The target is a DUF4326 domain-containing protein. The site in question is a mostly helical surface, with some loop residues from both ends of the chain, and the binder is a nanobody (VHH).

Target sequence: MKIMSLGDDTNALLGVSARPIIIVNKHHGKSGEYIGRGSPLGNPFVIGKHGTREQVIAKYKVWLQEQIDKGNPVVLDELNRLGNKAIDEKGLALQCFCYPKPCHGEVIKEKLVKAMYNYFVENLKG

Starting nanobody: EVQLVESGGGVVQPGGSLRLSCAASGFTFSDNNMYWYRQAAGIERELIARIRSDGSILYVDSVKGRFTISRDNSENTMYLQMNSLRAEDTGLYYCAKTYNSSSSPAFHIWGQGTLVTVSS

Folding the sequences together gives this model.
Amino acid sequence: MKIMSLGDDTNALLGVSARPIIIVNKHHGKSGEYIGRGSPLGNPFVIGKHGTREQVIAKYKVWLQEQIDKGNPVVLDELNRLGNKAIDEKGLALQCFCYPKPCHGEVIKEKLVKAMYNYFVENLKG
Amino acid sequence: EVQLVESGGGVVQPGGSLRLSCAASGFTFSDNNMYWYRQAAGIERELIARIRSDGSILYVDSVKGRFTISRDNSENTMYLQMNSLRAEDTGLYYCAKTYNSSSSPAFHIWGQGTLVTVSS
Repeated sequence: MKIMSLGDDTNALLGVSARPIIIVNKHHGKSGEYIGRGSPLGNPFVIGKHGTREQVIAKYKVWLQEQIDKGNPVVLDELNRLGNKAIDEKGLALQCFCYPKPCHGEVIKEKLVKAMYNYFVENLKG
Repeated sequence: EVQLVESGGGVVQPGGSLRLSCAASGFTFSDNNMYWYRQAAGIERELIARIRSDGSILYVDSVKGRFTISRDNSENTMYLQMNSLRAEDTGLYYCAKTYNSSSSPAFHIWGQGTLVTVSS
């Protein structure tokens, strides 16, 4: 088990915990940043056609990381917009059609949480 | 087209030293904050050091005192001098820049990585 440095981990975790990211369902009348089909982060994989719900989410995770790695500006601009919003407004709601069922929104949340963690680590006073 | 090319990785004994370079092109290097991350097997990438466009430097505690980050804006190159290397420093070392220099976070453009192996 690795022991992380106290100062680096604690300050970044406090920053992330102050900015919760939640997933909400548009059909339940909940407002948030839309992440469904037609949005820059919409899932290109279809349950049934491309696999089960779990398989589609796994394909989306690989696909999203590939878009980030190759520098796709459509994806990166939207991820950065959402990350800045979560930081600036002290939280973020991601709106989909699936909640409470698992969906690609969980993958987006994971990426944003990690990105906010890295942001706070990168901006600690040296 | 933004490109970041890491070099200088290799195999070294514990206590040894390596100097990594990151050659950058496709953007105004002097205006950009630059970062070194590393990735051990089975673990997500972690920040180890950053150097801002204004020259300010941050190290994470695990490398502080052993690693030195620097930049040469005239050669569009960032460096990482790694001394007193330990087995836990083994990993793939990535240079990174913020995707959009006007944006606060969060997502970076990455090089291909250079492998550092510290083994006895």

Every effect below comes from comparing predicted complexes, so structures and outcomes alike are computed, not measured. Residues are numbered sequentially along each chain, with no antibody numbering scheme.

In the starting model, the nanobody's CDR3 lies against two helical stretches of the target, roughly P73 to N84 and K111 to E122. Its CDR1, CDR2 and several framework residues gather around the target's C-terminal end, while other framework residues reach the N-terminal end. Each variant is made from the running best, initially the starting design, and compared with it.

Y99L is expected to reduce affinity sharply. In the starting design, this CDR3 tyrosine rests against the target's P73, L76 and D77 and forms a hydrogen bond with D77. Leucine is still hydrophobic, but it is shorter and has neither the flat ring nor the hydroxyl. The variant cannot be placed reliably on the target, so the explanation has to be inferred from the old contacts: a ring and a polar tip together seem to suit this patch.

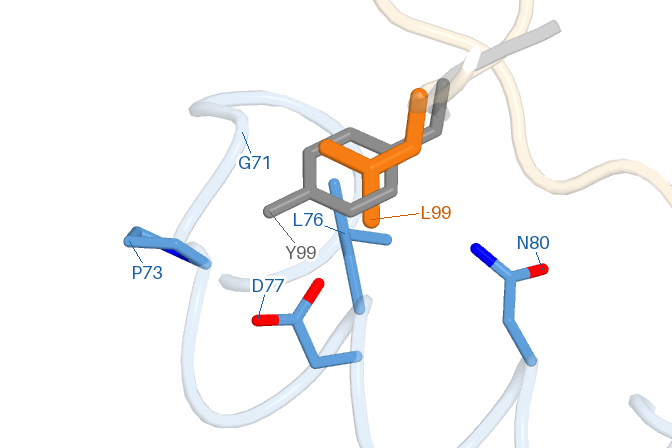
The Y99L change beside target P73, L76 and D77, with the old side chain in gray, the new one in orange and target residues in blue. Each close-up shows one of several predicted models, with close polar atoms joined by dashes; the discussion ignores those that don't recur across predictions.

With H108F, affinity is expected to fall. The original histidine, also in CDR3, hydrogen-bonds to the target's E122. Phenylalanine keeps a ring but has no donor to offer a carboxylate. That is a plausible cause of the loss, although the modelled complex is too uncertain to show where the new ring goes.

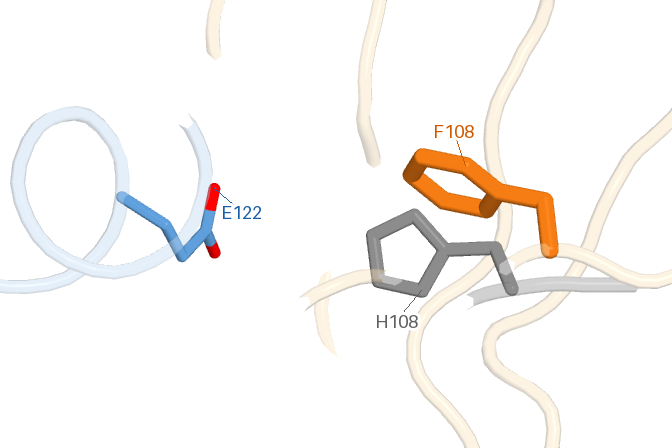
The H108F change, shown with target E122.

S104I is predicted to reduce affinity. This CDR3 serine lies against the target's Y119, and a backbone hydrogen bond links it to target N84. Isoleucine adds nonpolar bulk that branches right next to the main chain, which may be awkward at this partly polar spot. No dependable binding pose emerges to test that idea.

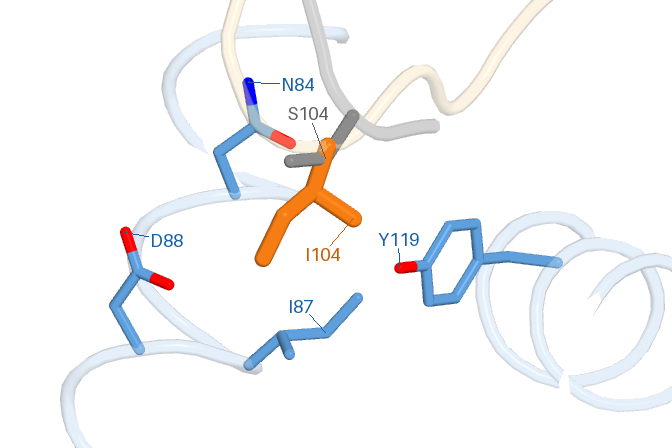
Position 104 in the S104I variant, with target N84, I87, D88 and Y119.

The expected effect of F107Y is a reduction in affinity. The CDR3 phenylalanine sits between the two helical stretches, touching target L79, N80, K111, L112 and A115. Tyrosine keeps L79, K111 and A115, reaches I68 and hydrogen-bonds to the backbone of K111, but gives up N80 and L112. Elsewhere, binder D61 loses its backbone hydrogen bond to target D8, and some close approaches between like charges disappear. The likely lesson is that a new hydrogen bond need not pay for reseating a ring in a largely hydrophobic pocket.

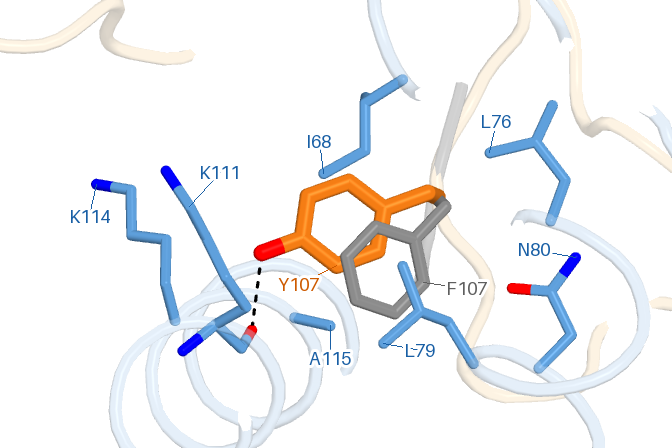
The F107Y change among target I68, L79, N80, K111 and A115.

S104F is expected to lower affinity. It puts a large, purely nonpolar ring where serine meets the target's N84 and Y119, and the prediction no longer settles on a trustworthy arrangement. As with isoleucine, the new side chain cannot form hydrogen bonds, which suggests that hydrophobic bulk alone does not suit this position.

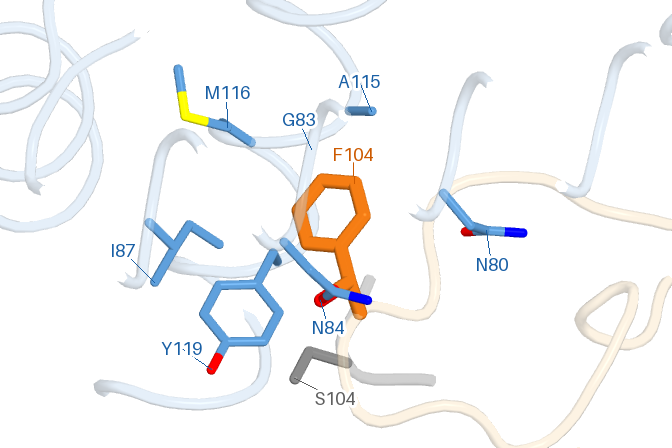
A view of S104F with nearby target residues, including N84, I87 and Y119.

A106N leaves predicted affinity about where it was. The CDR3 alanine contacts the target's A115, whereas asparagine only grazes it. Small shifts follow elsewhere: binder R52 picks up target G126, binder L58 trades target L124 for K125, and binder F107 loses target N80. The amide finds no hydrogen-bonding partner, and the scattered gains and losses appear to cancel. The change is not carried forward.

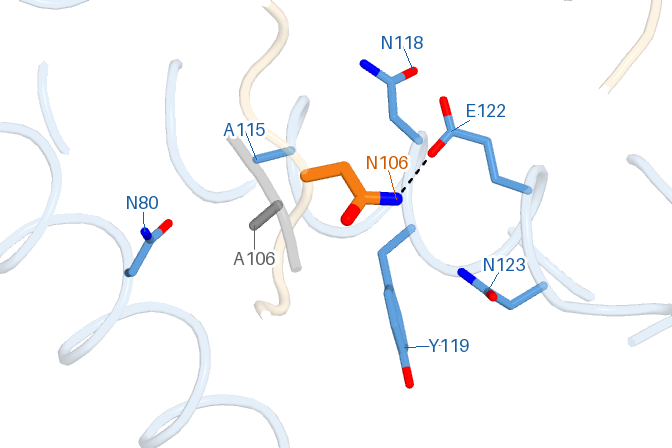
The A106N change near target N80, A115 and Y119.

For Y99E, the prediction is a large drop in affinity. Glutamate removes the ring that covers the target's P73 and L76, and it would put a negative charge where tyrosine hydrogen-bonds to target D77. Lost packing and charge repulsion are both reasonable suspects, but the variant has no reliable pose in which to tell them apart.

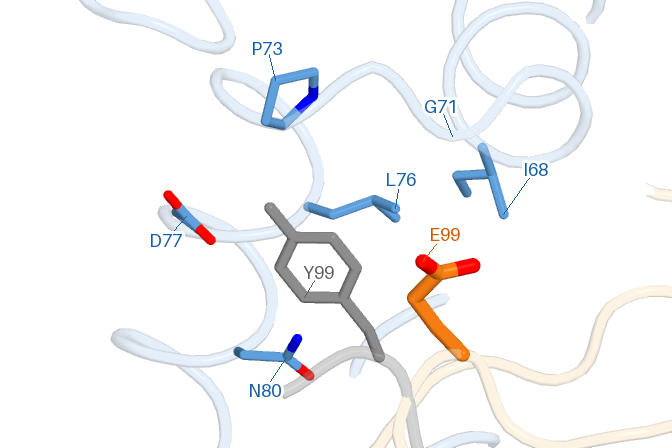
Position 99 in the Y99E variant, with target P73, L76, D77 and N80.

A106L is expected to enhance affinity. Where alanine reaches only the target's A115, leucine also contacts G83, I87 and Y119, bridging the two helical stretches. Binder residues 106 and 107 each gain a backbone hydrogen bond to target N80 as well. Asparagine is of similar size and made little difference, so the benefit probably comes from filling this space with something nonpolar, which may also help seat the loop. The A106L variant becomes the running best.

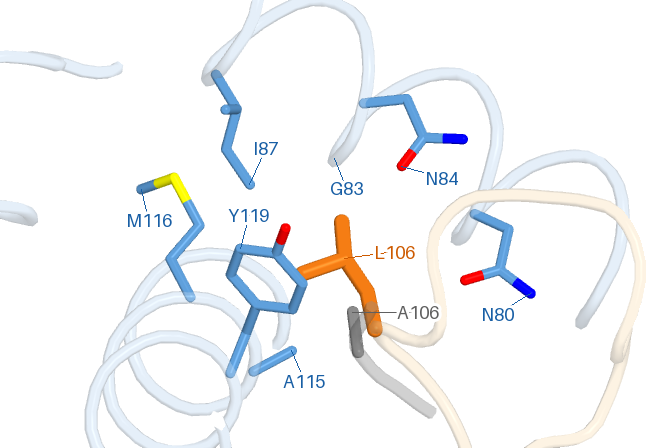
The A106L change among target N80, G83, I87, A115 and Y119.

On that background, Y35A is expected to reduce affinity. The CDR1 tyrosine leans on the target's E122, while alanine makes no consistent contact and the nanobody shifts on the target. Binder Y37 moves its packing from target N118 to E122, and binder I109 meets target L76. However, binder R50 loses its hydrogen bond to the E122 backbone, and binder R45 loses a salt bridge that it makes with target D69 in the running best. A large side chain at 35 seems to help hold its neighbours in register.

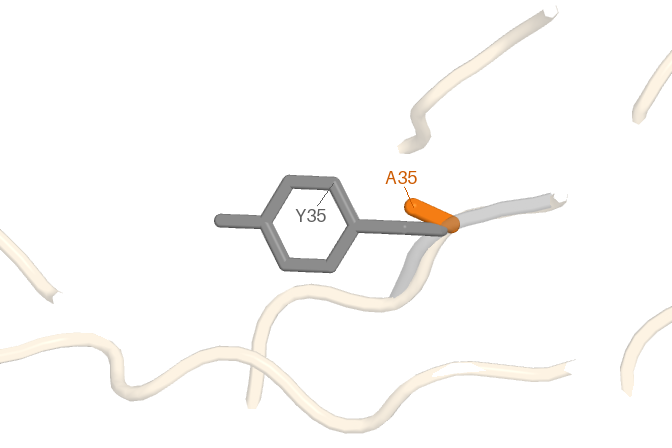
The Y35A change, with the old binder laid onto the new pose and no target residue near enough to draw.

Affinity is predicted to fall steeply with Y99K. On paper, lysine could pair with the target's D77 in place of the tyrosine's hydrogen bond, yet no convincing bound arrangement results. A flexible charged chain is presumably a poor substitute for a ring lying across target P73 and L76, even when its charge is complementary.

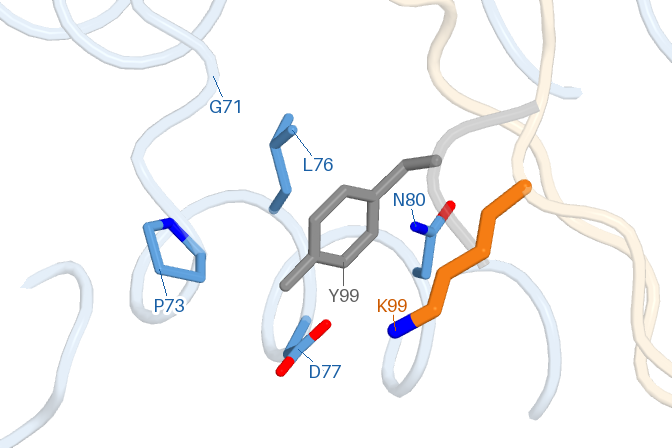
A view of Y99K beside target P73, L76 and D77.

Y35R is expected to have essentially no effect on affinity. Arginine preserves the packing against the target's E122 and adds a salt bridge to it, and binder R50 gains contact there too. In exchange, binder Y37 and H108 lose their hydrogen bonds to E122, and binder R52 loses its bond to target N123. The glutamate already has several partners, so the new one apparently displaces others for no net gain. The running best keeps its tyrosine.

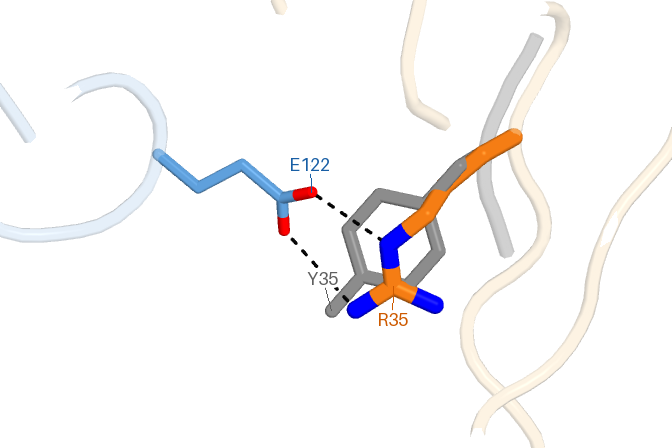
The Y35R change, shown with target E122.

With P105L, the expectation is reduced affinity. Proline and leucine at this CDR3 position both only brush the target's N80 and Y119, so the contacts do not explain the result. Proline restricts the backbone, and it may help shape the loop that presents the neighbouring side chains.

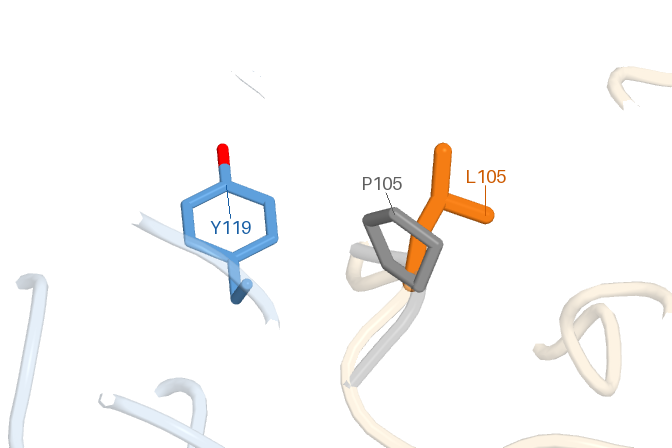
Position 105 in the P105L variant, with target Y119.

F107L is predicted to lower affinity. In the running best, the phenylalanine contacts target L76, L79, N80, L112 and A115. Leucine holds on to L76, L79 and N80 but no longer reaches L112 or A115 on the other helix, and the backbone hydrogen bond to N80 goes too. In the framework, binder E44 gains a salt bridge to target K114 as binder R45 loses its own to target D69. Taken with F107Y, this suggests a pocket that prefers a side chain both large and nonpolar.

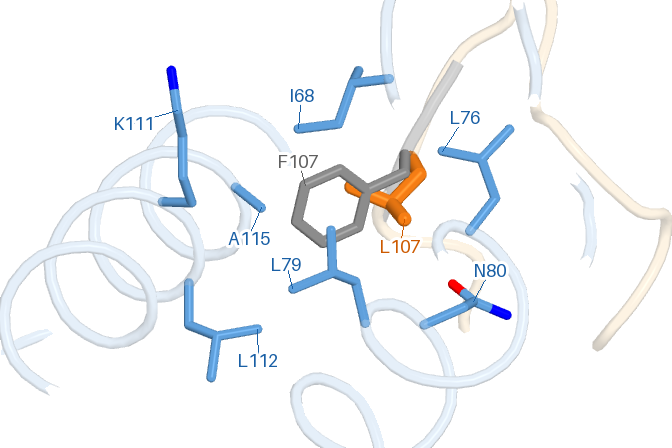
The F107L change among target L76, L79, N80, L112 and A115.

Expected affinity is about the same after R52H. The CDR2 arginine hydrogen-bonds to the target's N123, and histidine bonds to the backbone of neighbouring E122 instead. Binder L58 and D61 also pick up contacts with target M4, S5 and L6. One polar link seems able to stand in for another here, and the running best retains arginine.

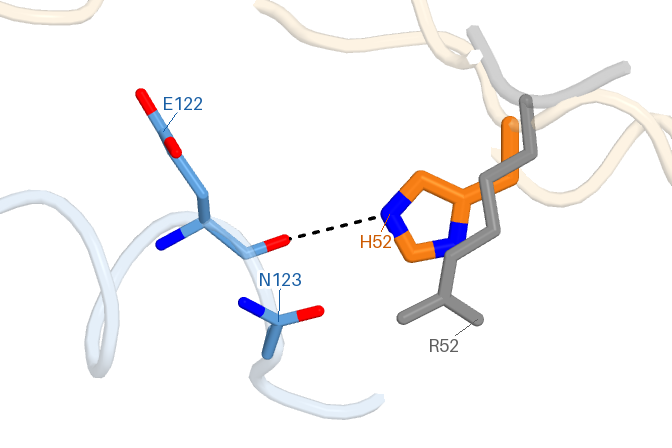
A view of R52H with target E122 and N123.

R52S is expected to reduce affinity. The hydrogen bond to the target's N123 is lost, and serine makes no lasting contact to replace it. Since histidine is tolerated, a full positive charge is probably less important than enough length to reach a partner on the target.

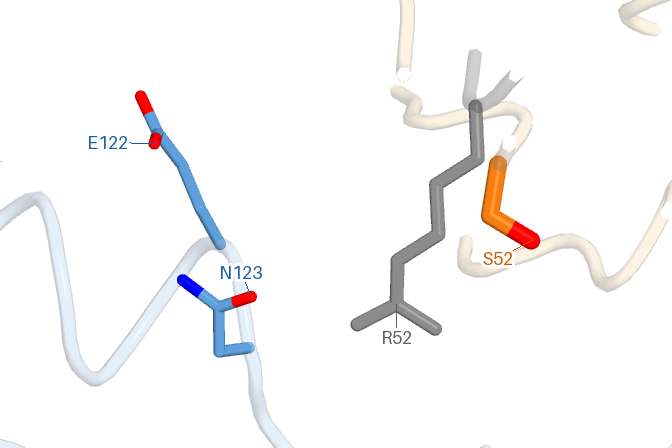
The R52S change beside target E122 and N123.

Y99T brings a large predicted reduction in affinity. Threonine has a hydroxyl, but it sits close to the backbone, far short of where tyrosine presents one to the target's D77, and there is no ring to cover target P73 and L76. This is again an inference, because the model cannot position the variant with any certainty.

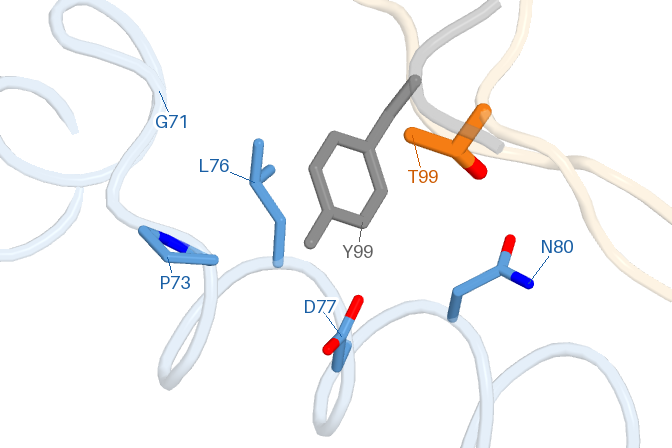
Position 99 in the Y99T variant, with target P73, L76 and D77.

S104H is expected to enhance affinity greatly. In the running best, the serine makes only glancing contact with the target's N80, N84 and Y119. Histidine settles against target N84, I87 and Y119, has a backbone hydrogen bond with N84, and hydrogen-bonds to D88 and Y119. Farther away, binder D61 gains a hydrogen bond to target S5 and binder E44 packs against target K114. The salt bridge from binder R45 to target D69 and the backbone bond between binder F107 and target N80 are lost.

Histidine offers a flat ring whose nitrogens can donate and accept hydrogen bonds, which probably explains why it suits this mixed surface where isoleucine and phenylalanine did not. Those two were tried before A106L, though, so the comparison is not exact. S104H is carried forward.

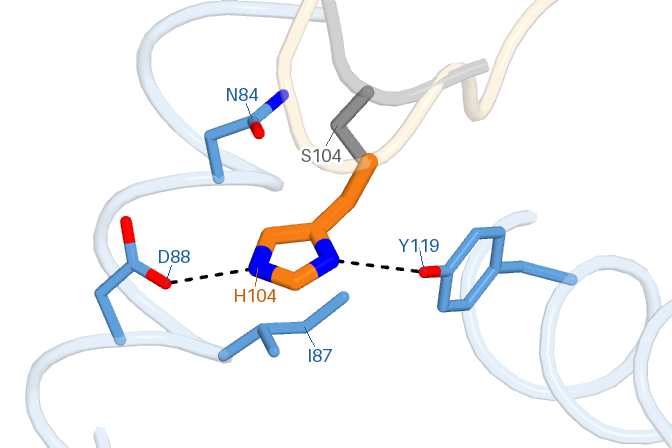
The S104H change among target N84, I87, D88 and Y119.

The best design overall is S104H/A106L, which has a confidently modelled interface and is expected to bind much more strongly than the starting nanobody.

Its sequence: EVQLVESGGGVVQPGGSLRLSCAASGFTFSDNNMYWYRQAAGIERELIARIRSDGSILYVDSVKGRFTISRDNSENTMYLQMNSLRAEDTGLYYCAKTYNSSSHPLFHIWGQGTLVTVSS

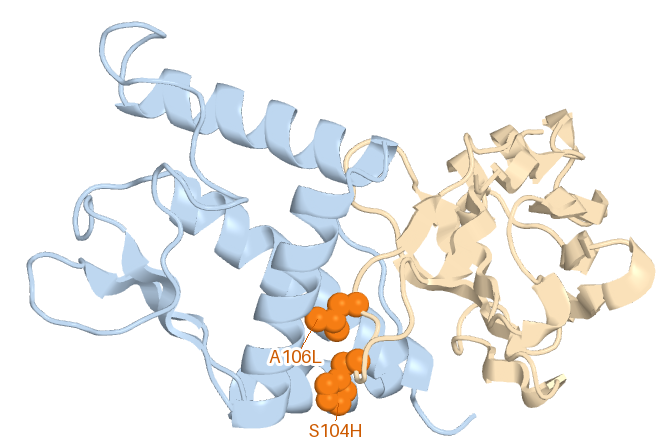
The whole final complex, with the target in pale blue, the binder in pale orange and the S104H/A106L side chains as orange spheres.

For this target, the predictions favor a CDR3 that covers both helical stretches and matches their chemistry position by position. Binder position 99 is the most sensitive of those tested: it wants tyrosine, with its ring against target P73 and L76 and a hydrogen bond to D77. Phenylalanine at binder 107 spans the hydrophobic pocket between target L79 and L112, and leucine at binder 106 fills the space among target I87, A115 and Y119. Binder 104 does best with a polar ring, histidine, that can both pack and hydrogen-bond to target D88 and Y119. Proline is preferred to leucine at binder 105, possibly for loop shape.

Around the target's E122 and N123, the predictions favor keeping the polar network supplied. On the binder, that means a hydrogen-bonding histidine at 108, a large side chain such as tyrosine or arginine at 35, and a polar residue with some reach, arginine or histidine, at 52. They argue against aliphatic, charged or small replacements at 99, purely nonpolar bulk at 104 or 108, an added hydroxyl or a smaller side chain at 107, and cutting 35 or 52 down to a short stub.